# A nanobody against the mixed polar and hydrophobic face of a DUF1934 protein

The site on this Paenibacillus DUF1934 domain-containing protein posed a problem of mixed chemistry. Its strands and loops placed glutamates and an arginine beside aromatic and aliphatic side chains, so a binder had to cover nonpolar surface without burying charges unpartnered.

Target sequence: MSVWSPVKLQIHSVADGEKVNQQVVGEALRKGNALYIRYVEEEQLPGSEPIRNTVKITDHSVKLIRHGGVESEQTFEQGKRLPGFYRSPYSSFALSTDTKELSLSLSNLSGKISFSYDLYVFEEQSGQLSISIEIQEDQ

Starting nanobody: QVQLVESGGGLVQAEGSLRLSCLVSGDIYSGYYMGWYRQAPGKQREFVARIEYSGIIEYADSVRGRFTISKDNSKKTLYLQMGSLQPEDTAVYYCRLSTRTTYWGQGTQVTVSS

Folding the sequences together gives this model.
């Protein structure tokens, strides 16, 4: 029986040089060779269900999974351009993420992950981003 | 505090173009979601376009290919470039920024004459 433990998350996003820092409460679970983080986005989109995020972290990979008002998957592995998707009530399209850097520094349920990538929508580059998540066990 | 001020609306002929601006004032410029909504007379407010923190840009089907959302970090401004405008695009356009709290602008009127 797996048990999720509460964590505090510091999410730092940079898009086109603009930094956004956010602090959310979520949960973490180690299962097999993966660390799972989940949280609910605080933004409530008009006419949509809440968006639940799951971050799956393995030794060399990060997968971002979103469910609810948005359905989405993005996979990050250093040096690879990997496929994903985005679906909402308004649109559905294929994505890919070309991961430039991936850094993982984790101990049990705490630590930091960082990754930077180029985002493609179909064949065209749509943006350059970096994300870091600091995870602190809340216990 | 964050305040959003839209500008750039007005009267334009069909097939014309307009660029809306949303100046973000306060300590926070970016959020998880930045976007545009619109409300035509007698209708519910509807989604137009958004940029989310993951870099994804999304458009409503009715505007895809005609409208472009963008931002300029140095000016703390969100834009909506509207092209090939039609009478059904007539509405009050609202800027929205969502972080922990959702912020709306007061709106700017766009009127497209046939």
């Amino acid at each position: 029986m797996s048990v999720w433990s509460p964590v505090k998350l510091q999410i730092h996003s940079v898009a086109d040089g603009e930094k956004v820092n956010q602090q959310v409460v979520g949960e973490a679970l180690r299962k097999g060779n993966a660390l799972y983080i989940r949280y609910v986005e605080e933004e409530q989109l008009p006419g949509s269900e809440p968006i639940r995020n799951t971050v799956k972290i393995t030794d060399h990979s990060v997968k971002l999974i979103r469910h609810g008002g948005v359905e989405s998957e993005q996979t990050f592995e250093q040096g690879k351009r990997l496929p994903g998707f985005y679906r909402s009530p308004y649109s559905s399209f294929a994505l890919s993420t070309d991961t430039k850097e991936l850094s993982l520094s984790l101990s049990n349920l705490s630590g930091k992950i960082s990754f930077s990538y180029d985002l493609y929508v179909f064949e065209e580059q749509s943006g350059q981003l970096s994300i870091s998540i600091e995870i602190q066990e809340d216990q | 505090q964050v305040q959003l001020v839209e500008s750039g609306g007005g009267l334009v002929q069909a097939e014309g173009s307009l660029r809306l601006s949303c100046l973000v004032s306060g300590d926070i410029y970016s959020g998880y979601y930045m976007g545009w909504y619109r409300q035509a007379p007698g209708k519910q407010r509807e989604f137009v376009a958004r940029i989310e923190y993951s870099g994804i840009i999304e458009y409503a089907d009715s505007v895809r290919g005609r409208f472009t959302i963008s931002k300029d970090n140095s000016k703390k401004t969100l834009y909506l470039q509207m092209g090939s405008l039609q009478p059904e695009d007539t509405a009050v356009y609202y800027c929205r920024l969502s972080t922990r709290t959702t912020y709306w602008g007061q709106g700017t009127q766009v009127t497209v004459s046939s």

All structures and binding outcomes were computed, and none was tested experimentally. Numbering is sequential along each chain and follows no antibody scheme. Each candidate carried replacements in the nanobody and was compared with the template, the best design up to that point.

## CDR2 and the target's strands

The first candidate combined S54K and E58F. S54 had lain loosely near target R66 and L119, while E58 hydrogen-bonded to target Y86, S88 and S91. Predicted affinity fell sharply, and no reliable binding mode emerged. Phenylalanine could not have kept those hydrogen bonds, and lysine may have repelled R66.

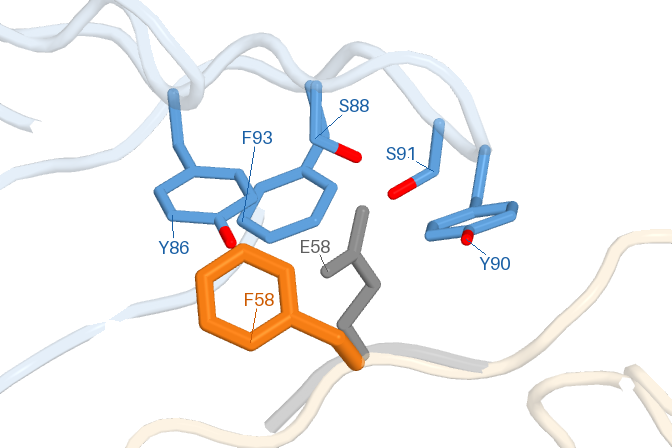
E58F is overlaid on the template's pose near target Y86, S88 and S91, with the old side chain gray, the new one orange and target residues blue. Each close-up shows one of several predicted models, with close polar atoms joined by dashes; only those that persist from model to model count as bonds in the text.

E52T, Y53T and I56F came next. E52 had formed a salt bridge with target R66, Y53 had grazed target E41, and I56 had rested against target Y86, F93 and L95. The set was computed to be strongly unfavorable. The nanobody could not be placed with confidence, perhaps because of the lost charge pair or crowding by the new ring.

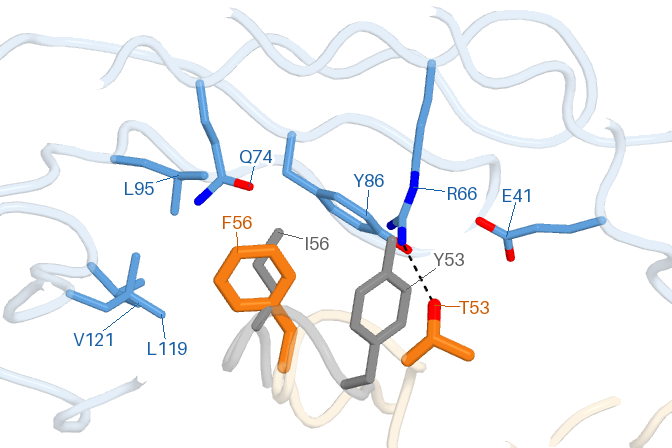
I56F and Y53T are shown with target E41, R66, Y86 and L95.

Y32F and I56L altered a CDR1 tyrosine touching target Q22 and the same isoleucine beside target Y86, F93 and L95. A large predicted loss followed, with no dependable model of the complex. Although both replacements were conservative, the tyrosine hydroxyl or the branching of isoleucine may have mattered.

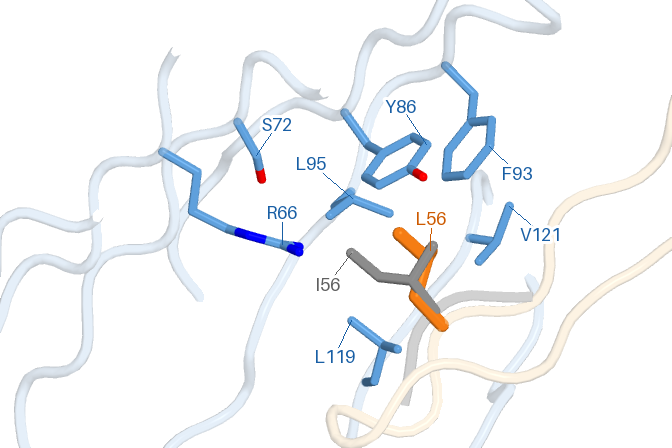
I56L is overlaid on the template's pose among target Y86, F93 and L95.

Y53R alone replaced a tyrosine that only skimmed target S13, Y39 and E41. It was predicted to boost binding, and this candidate became the template. R53 formed salt bridges with target E41 and E43 and a hydrogen bond to target Q22. These apparently outweighed its proximity to the positive target R66 and the loss of bonds from binder R96 and S98 to E43.

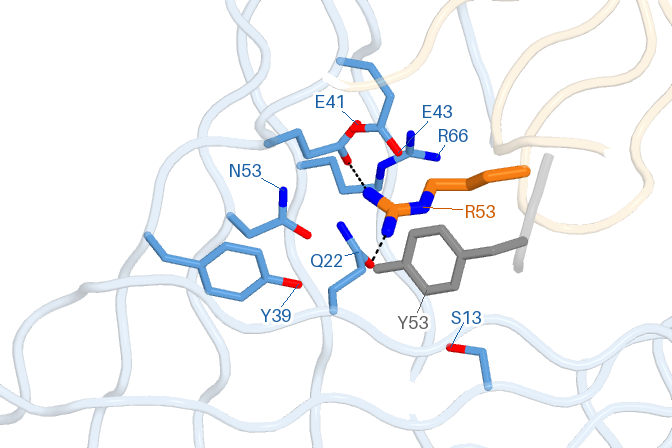
Y53R is shown with target Q22, E41, E43 and R66.

The next candidate carried I57P, E58D and S98D. I57 had lacked a steady partner, E58 had bonded to target Y86, S88 and S91, and S98 to the backbone of target Q44. Predicted affinity rose, and all three were carried forward. In a shifted pose, P57 met target V121, D58 kept the serine bonds, and D98 touched target L45. Binder R53 gave up its salt bridge with target E41 and reached target V20. Proline may have steadied CDR2, but its contribution was not isolated.

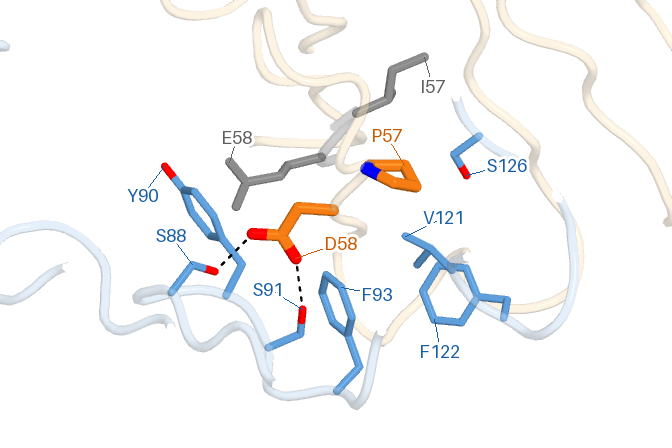
E58D and I57P are shown with target S88, Y90, S91 and V121.

R50Y, R53K and S54L changed the arginines lying against target Y90 and V20, respectively, and a serine at the fringe of target L119 and L129. Together they were predicted to diminish binding greatly. K53 paired with target E41 and E43 and L54 reached target R66, but Y50 scarcely met Y90. Lost hydrogen bonds to target E18 and Y86 may also have offset the new contacts.

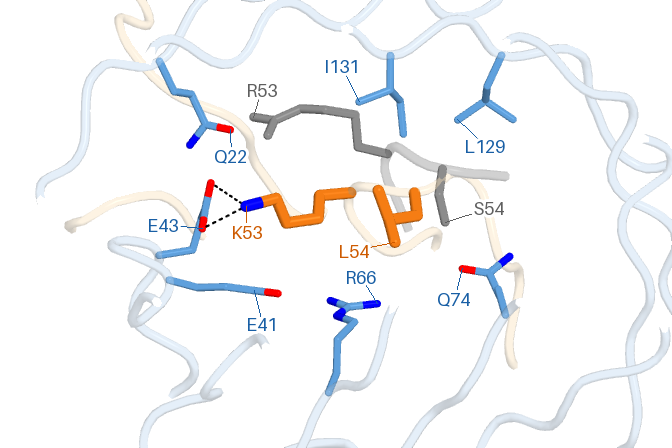
R53K and S54L are shown with target E41, E43 and R66.

## The CDRs around target L45, R66 and F122

Y33K and Y59T removed the tyrosines leaning on target L45 and F122, respectively. The predicted loss was large. K33 formed a salt bridge with target E41 but sat near target R66, and T59 made only marginal contacts. Giving up aromatic packing and bringing like charges together were both plausible costs.

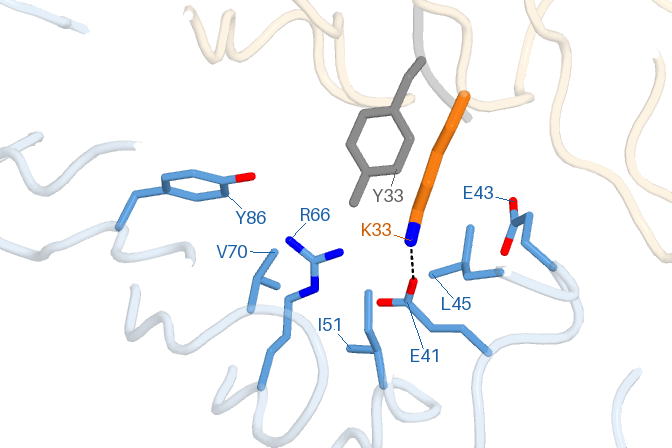
Y33K is shown with target E41, E43, L45 and R66.

G55A and P57I enlarged a glycine lying loosely by target L119 and S126 and reverted the proline contacting target V121. Predicted affinity fell steeply. A55 touched target L129 and bonded to S126 through its backbone, whereas I57 lost V121 and binder Y59 left target F122. The damage therefore seemed more likely to stem from position 57.

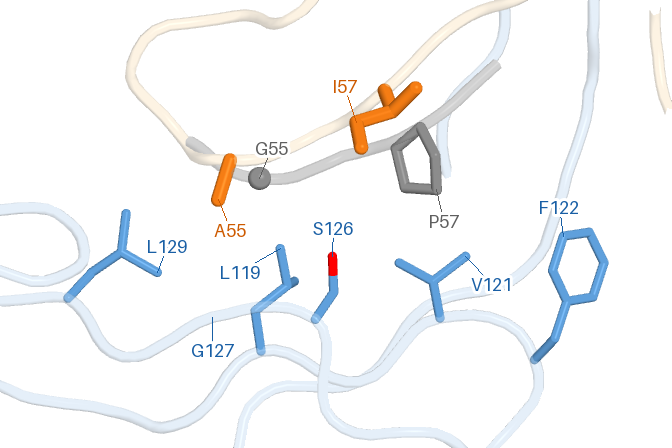
G55A and P57I are shown with target V121, F122, S126 and L129.

I56R, P57Y and D98Y were then tried together. I56 had nestled among target Y86, F93, L95 and L119, with P57 against target V121 and D98 against target L45. This candidate was computed to be highly unfavorable and yielded no trustworthy pose. Placing a charge in the hydrophobic cluster was one likely cause, and added aromatic bulk another.

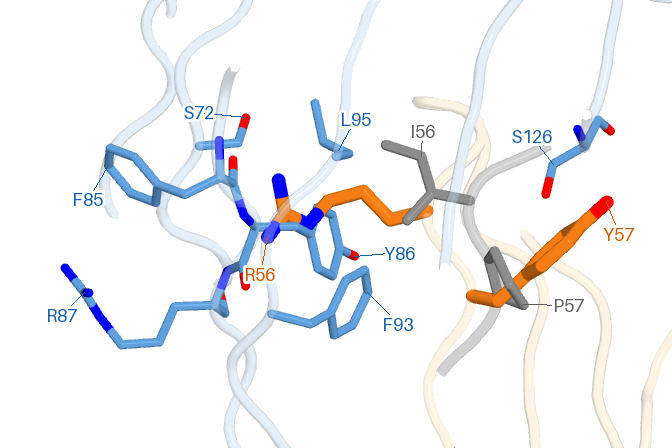
I56R and P57Y are overlaid on the template's pose near target Y86, F93 and L95.

Another candidate combined E52D, S54N and T99S. E52 had engaged target R66 and Y86, while S54 and T99 had only brushed the surface. The result was a predicted loss. D52 retained the R66 salt bridge but not the Y86 contacts, probably because aspartate was too short, and binder Y59 again lost target F122.

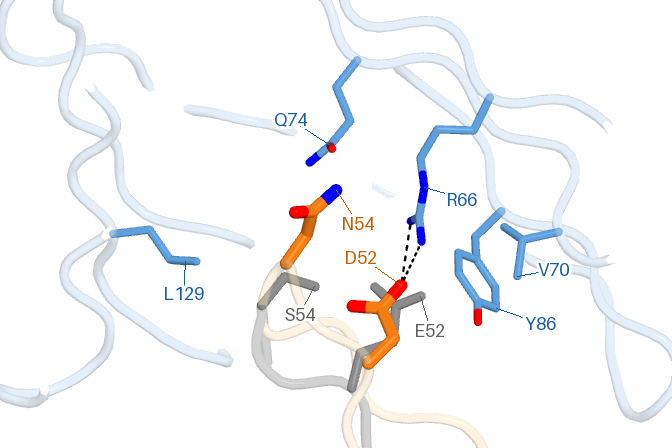
E52D and S54N are shown with target R66, Q74, Y86 and L129.

Y33S by itself removed the ring resting on target L45. It was predicted to diminish binding. S33 hydrogen-bonded to target E43, but binder R50 and Y59 lost their contacts with target Y90 and F122. New polar bonds apparently could not substitute for the ring's packing.

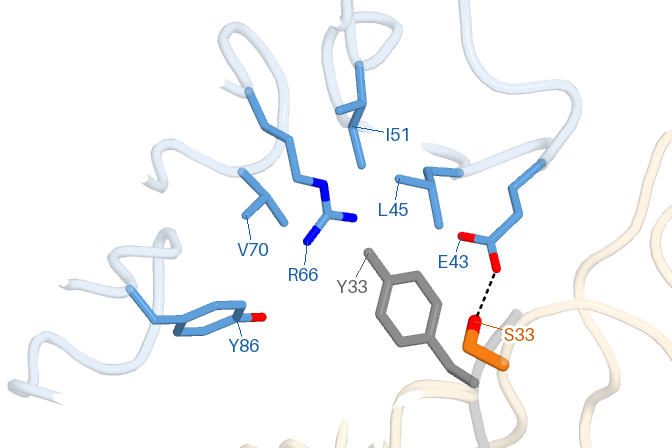
Y33S is shown with target E43, L45 and R66.

P57V and Y59L put branched aliphatic side chains at the positions touching target V121 and F122. Predicted affinity fell. Neither new residue kept its predecessor's partner, suggesting that this patch required a particular shape as well as hydrophobicity.

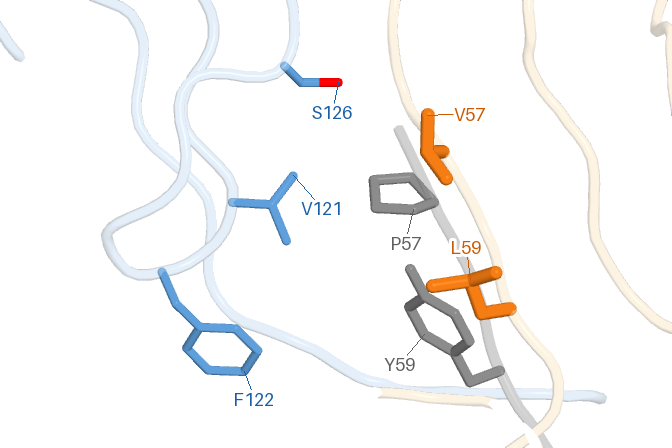
P57V and Y59L are shown with target V121, F122 and S126.

Y32N and E52Y replaced a tyrosine lying against target E43 and the glutamate bonded to target R66 and Y86. The pair brought a large predicted loss and left the binding mode uncertain. As with the candidate containing E52T, removing the partner of R66 was a plausible cause, though never tested alone.

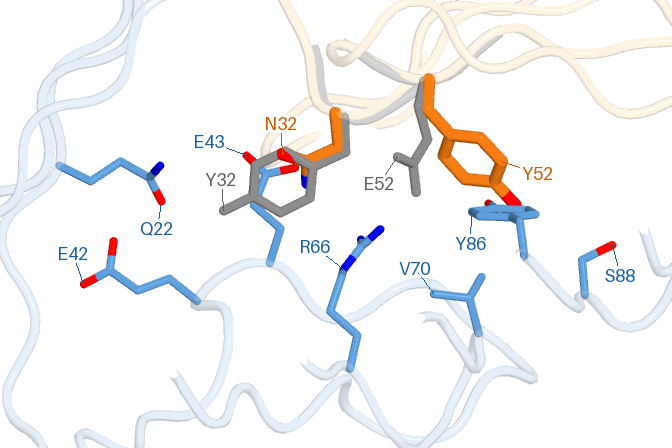
Y32N and E52Y are overlaid on the template's pose near target E43, R66 and Y86.

## The patches at target L129 and L45

S54N and G55L altered residues with only glancing contacts, S54 near target L119 and L129 and G55 near target L119 and S126. The combination was computed to be favorable and became the template. N54 remained peripheral, but L55 settled against target A15, D16, G127 and L129, and its backbone hydrogen-bonded to S126. Leucine probably filled unused space, although the two replacements were not separated.

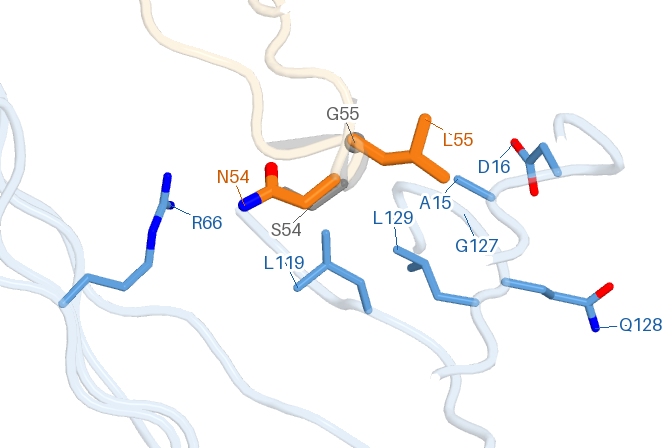
G55L and S54N are shown with target A15, D16, G127 and L129.

Y33K was tested alone on this template, where Y33 still contacted target L45. Predicted affinity fell. K33 again paired with target E41 close to target R66, while binder Y37 and R50 lost target Y90 and binder R53 lost target V20. Because serine was also computed to be unfavorable here, the missing ring offered a more general explanation than charge repulsion.

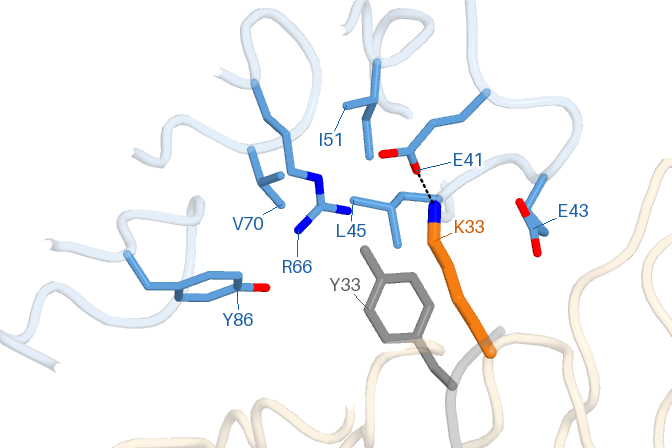
Y33K is shown among target E41, E43, L45 and R66.

## The interface as a whole

The best design carried Y53R, S54N, G55L, I57P, E58D and S98D. It showed a large predicted gain over the starting nanobody, and its interface was modelled with confidence.

Final sequence: QVQLVESGGGLVQAEGSLRLSCLVSGDIYSGYYMGWYRQAPGKQREFVARIERNLIPDYADSVRGRFTISKDNSKKTLYLQMGSLQPEDTAVYYCRLDTRTTYWGQGTQVTVSS

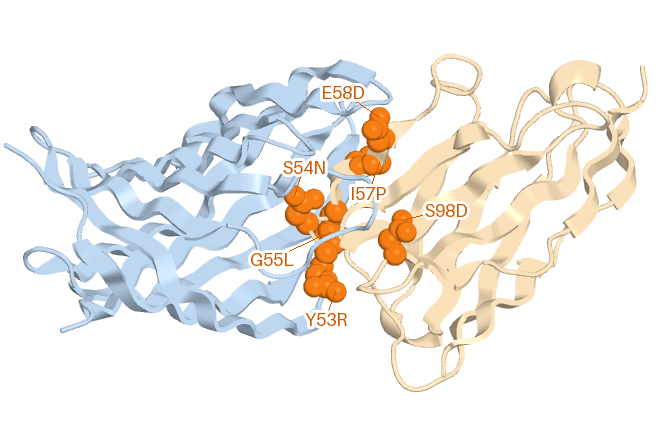
The whole final complex is shown with the target pale blue, the binder pale orange and side chains that differ from the start as orange spheres.

The predictions favored an interface centered on the binder's CDR2. Its polar contacts came from glutamate at 52 facing target R66 and Y86, arginine at 53 reaching target E43 and V20, and a carboxylate at 58 bonding to target S88 and S91. Its nonpolar contacts came from leucine at 55 against target A15 and L129, isoleucine at 56 against target Y86, F93 and L95, and proline at 57 against target V121. Tyrosines at 33 and 59 covered target L45 and F122, while binder Y37, F47 and R50 held target Y90.

Only the preferences at binder positions 33 and 53 rested on single replacements, and the rest were inferred from combinations and modelled contacts. Within that limit, the predictions argued against trading the rings at 33 or 59 for polar or smaller side chains, shortening or neutralizing E52, and replacing I56 or P57. They generally favored keeping existing packing over gaining a salt bridge or hydrogen bond at its expense.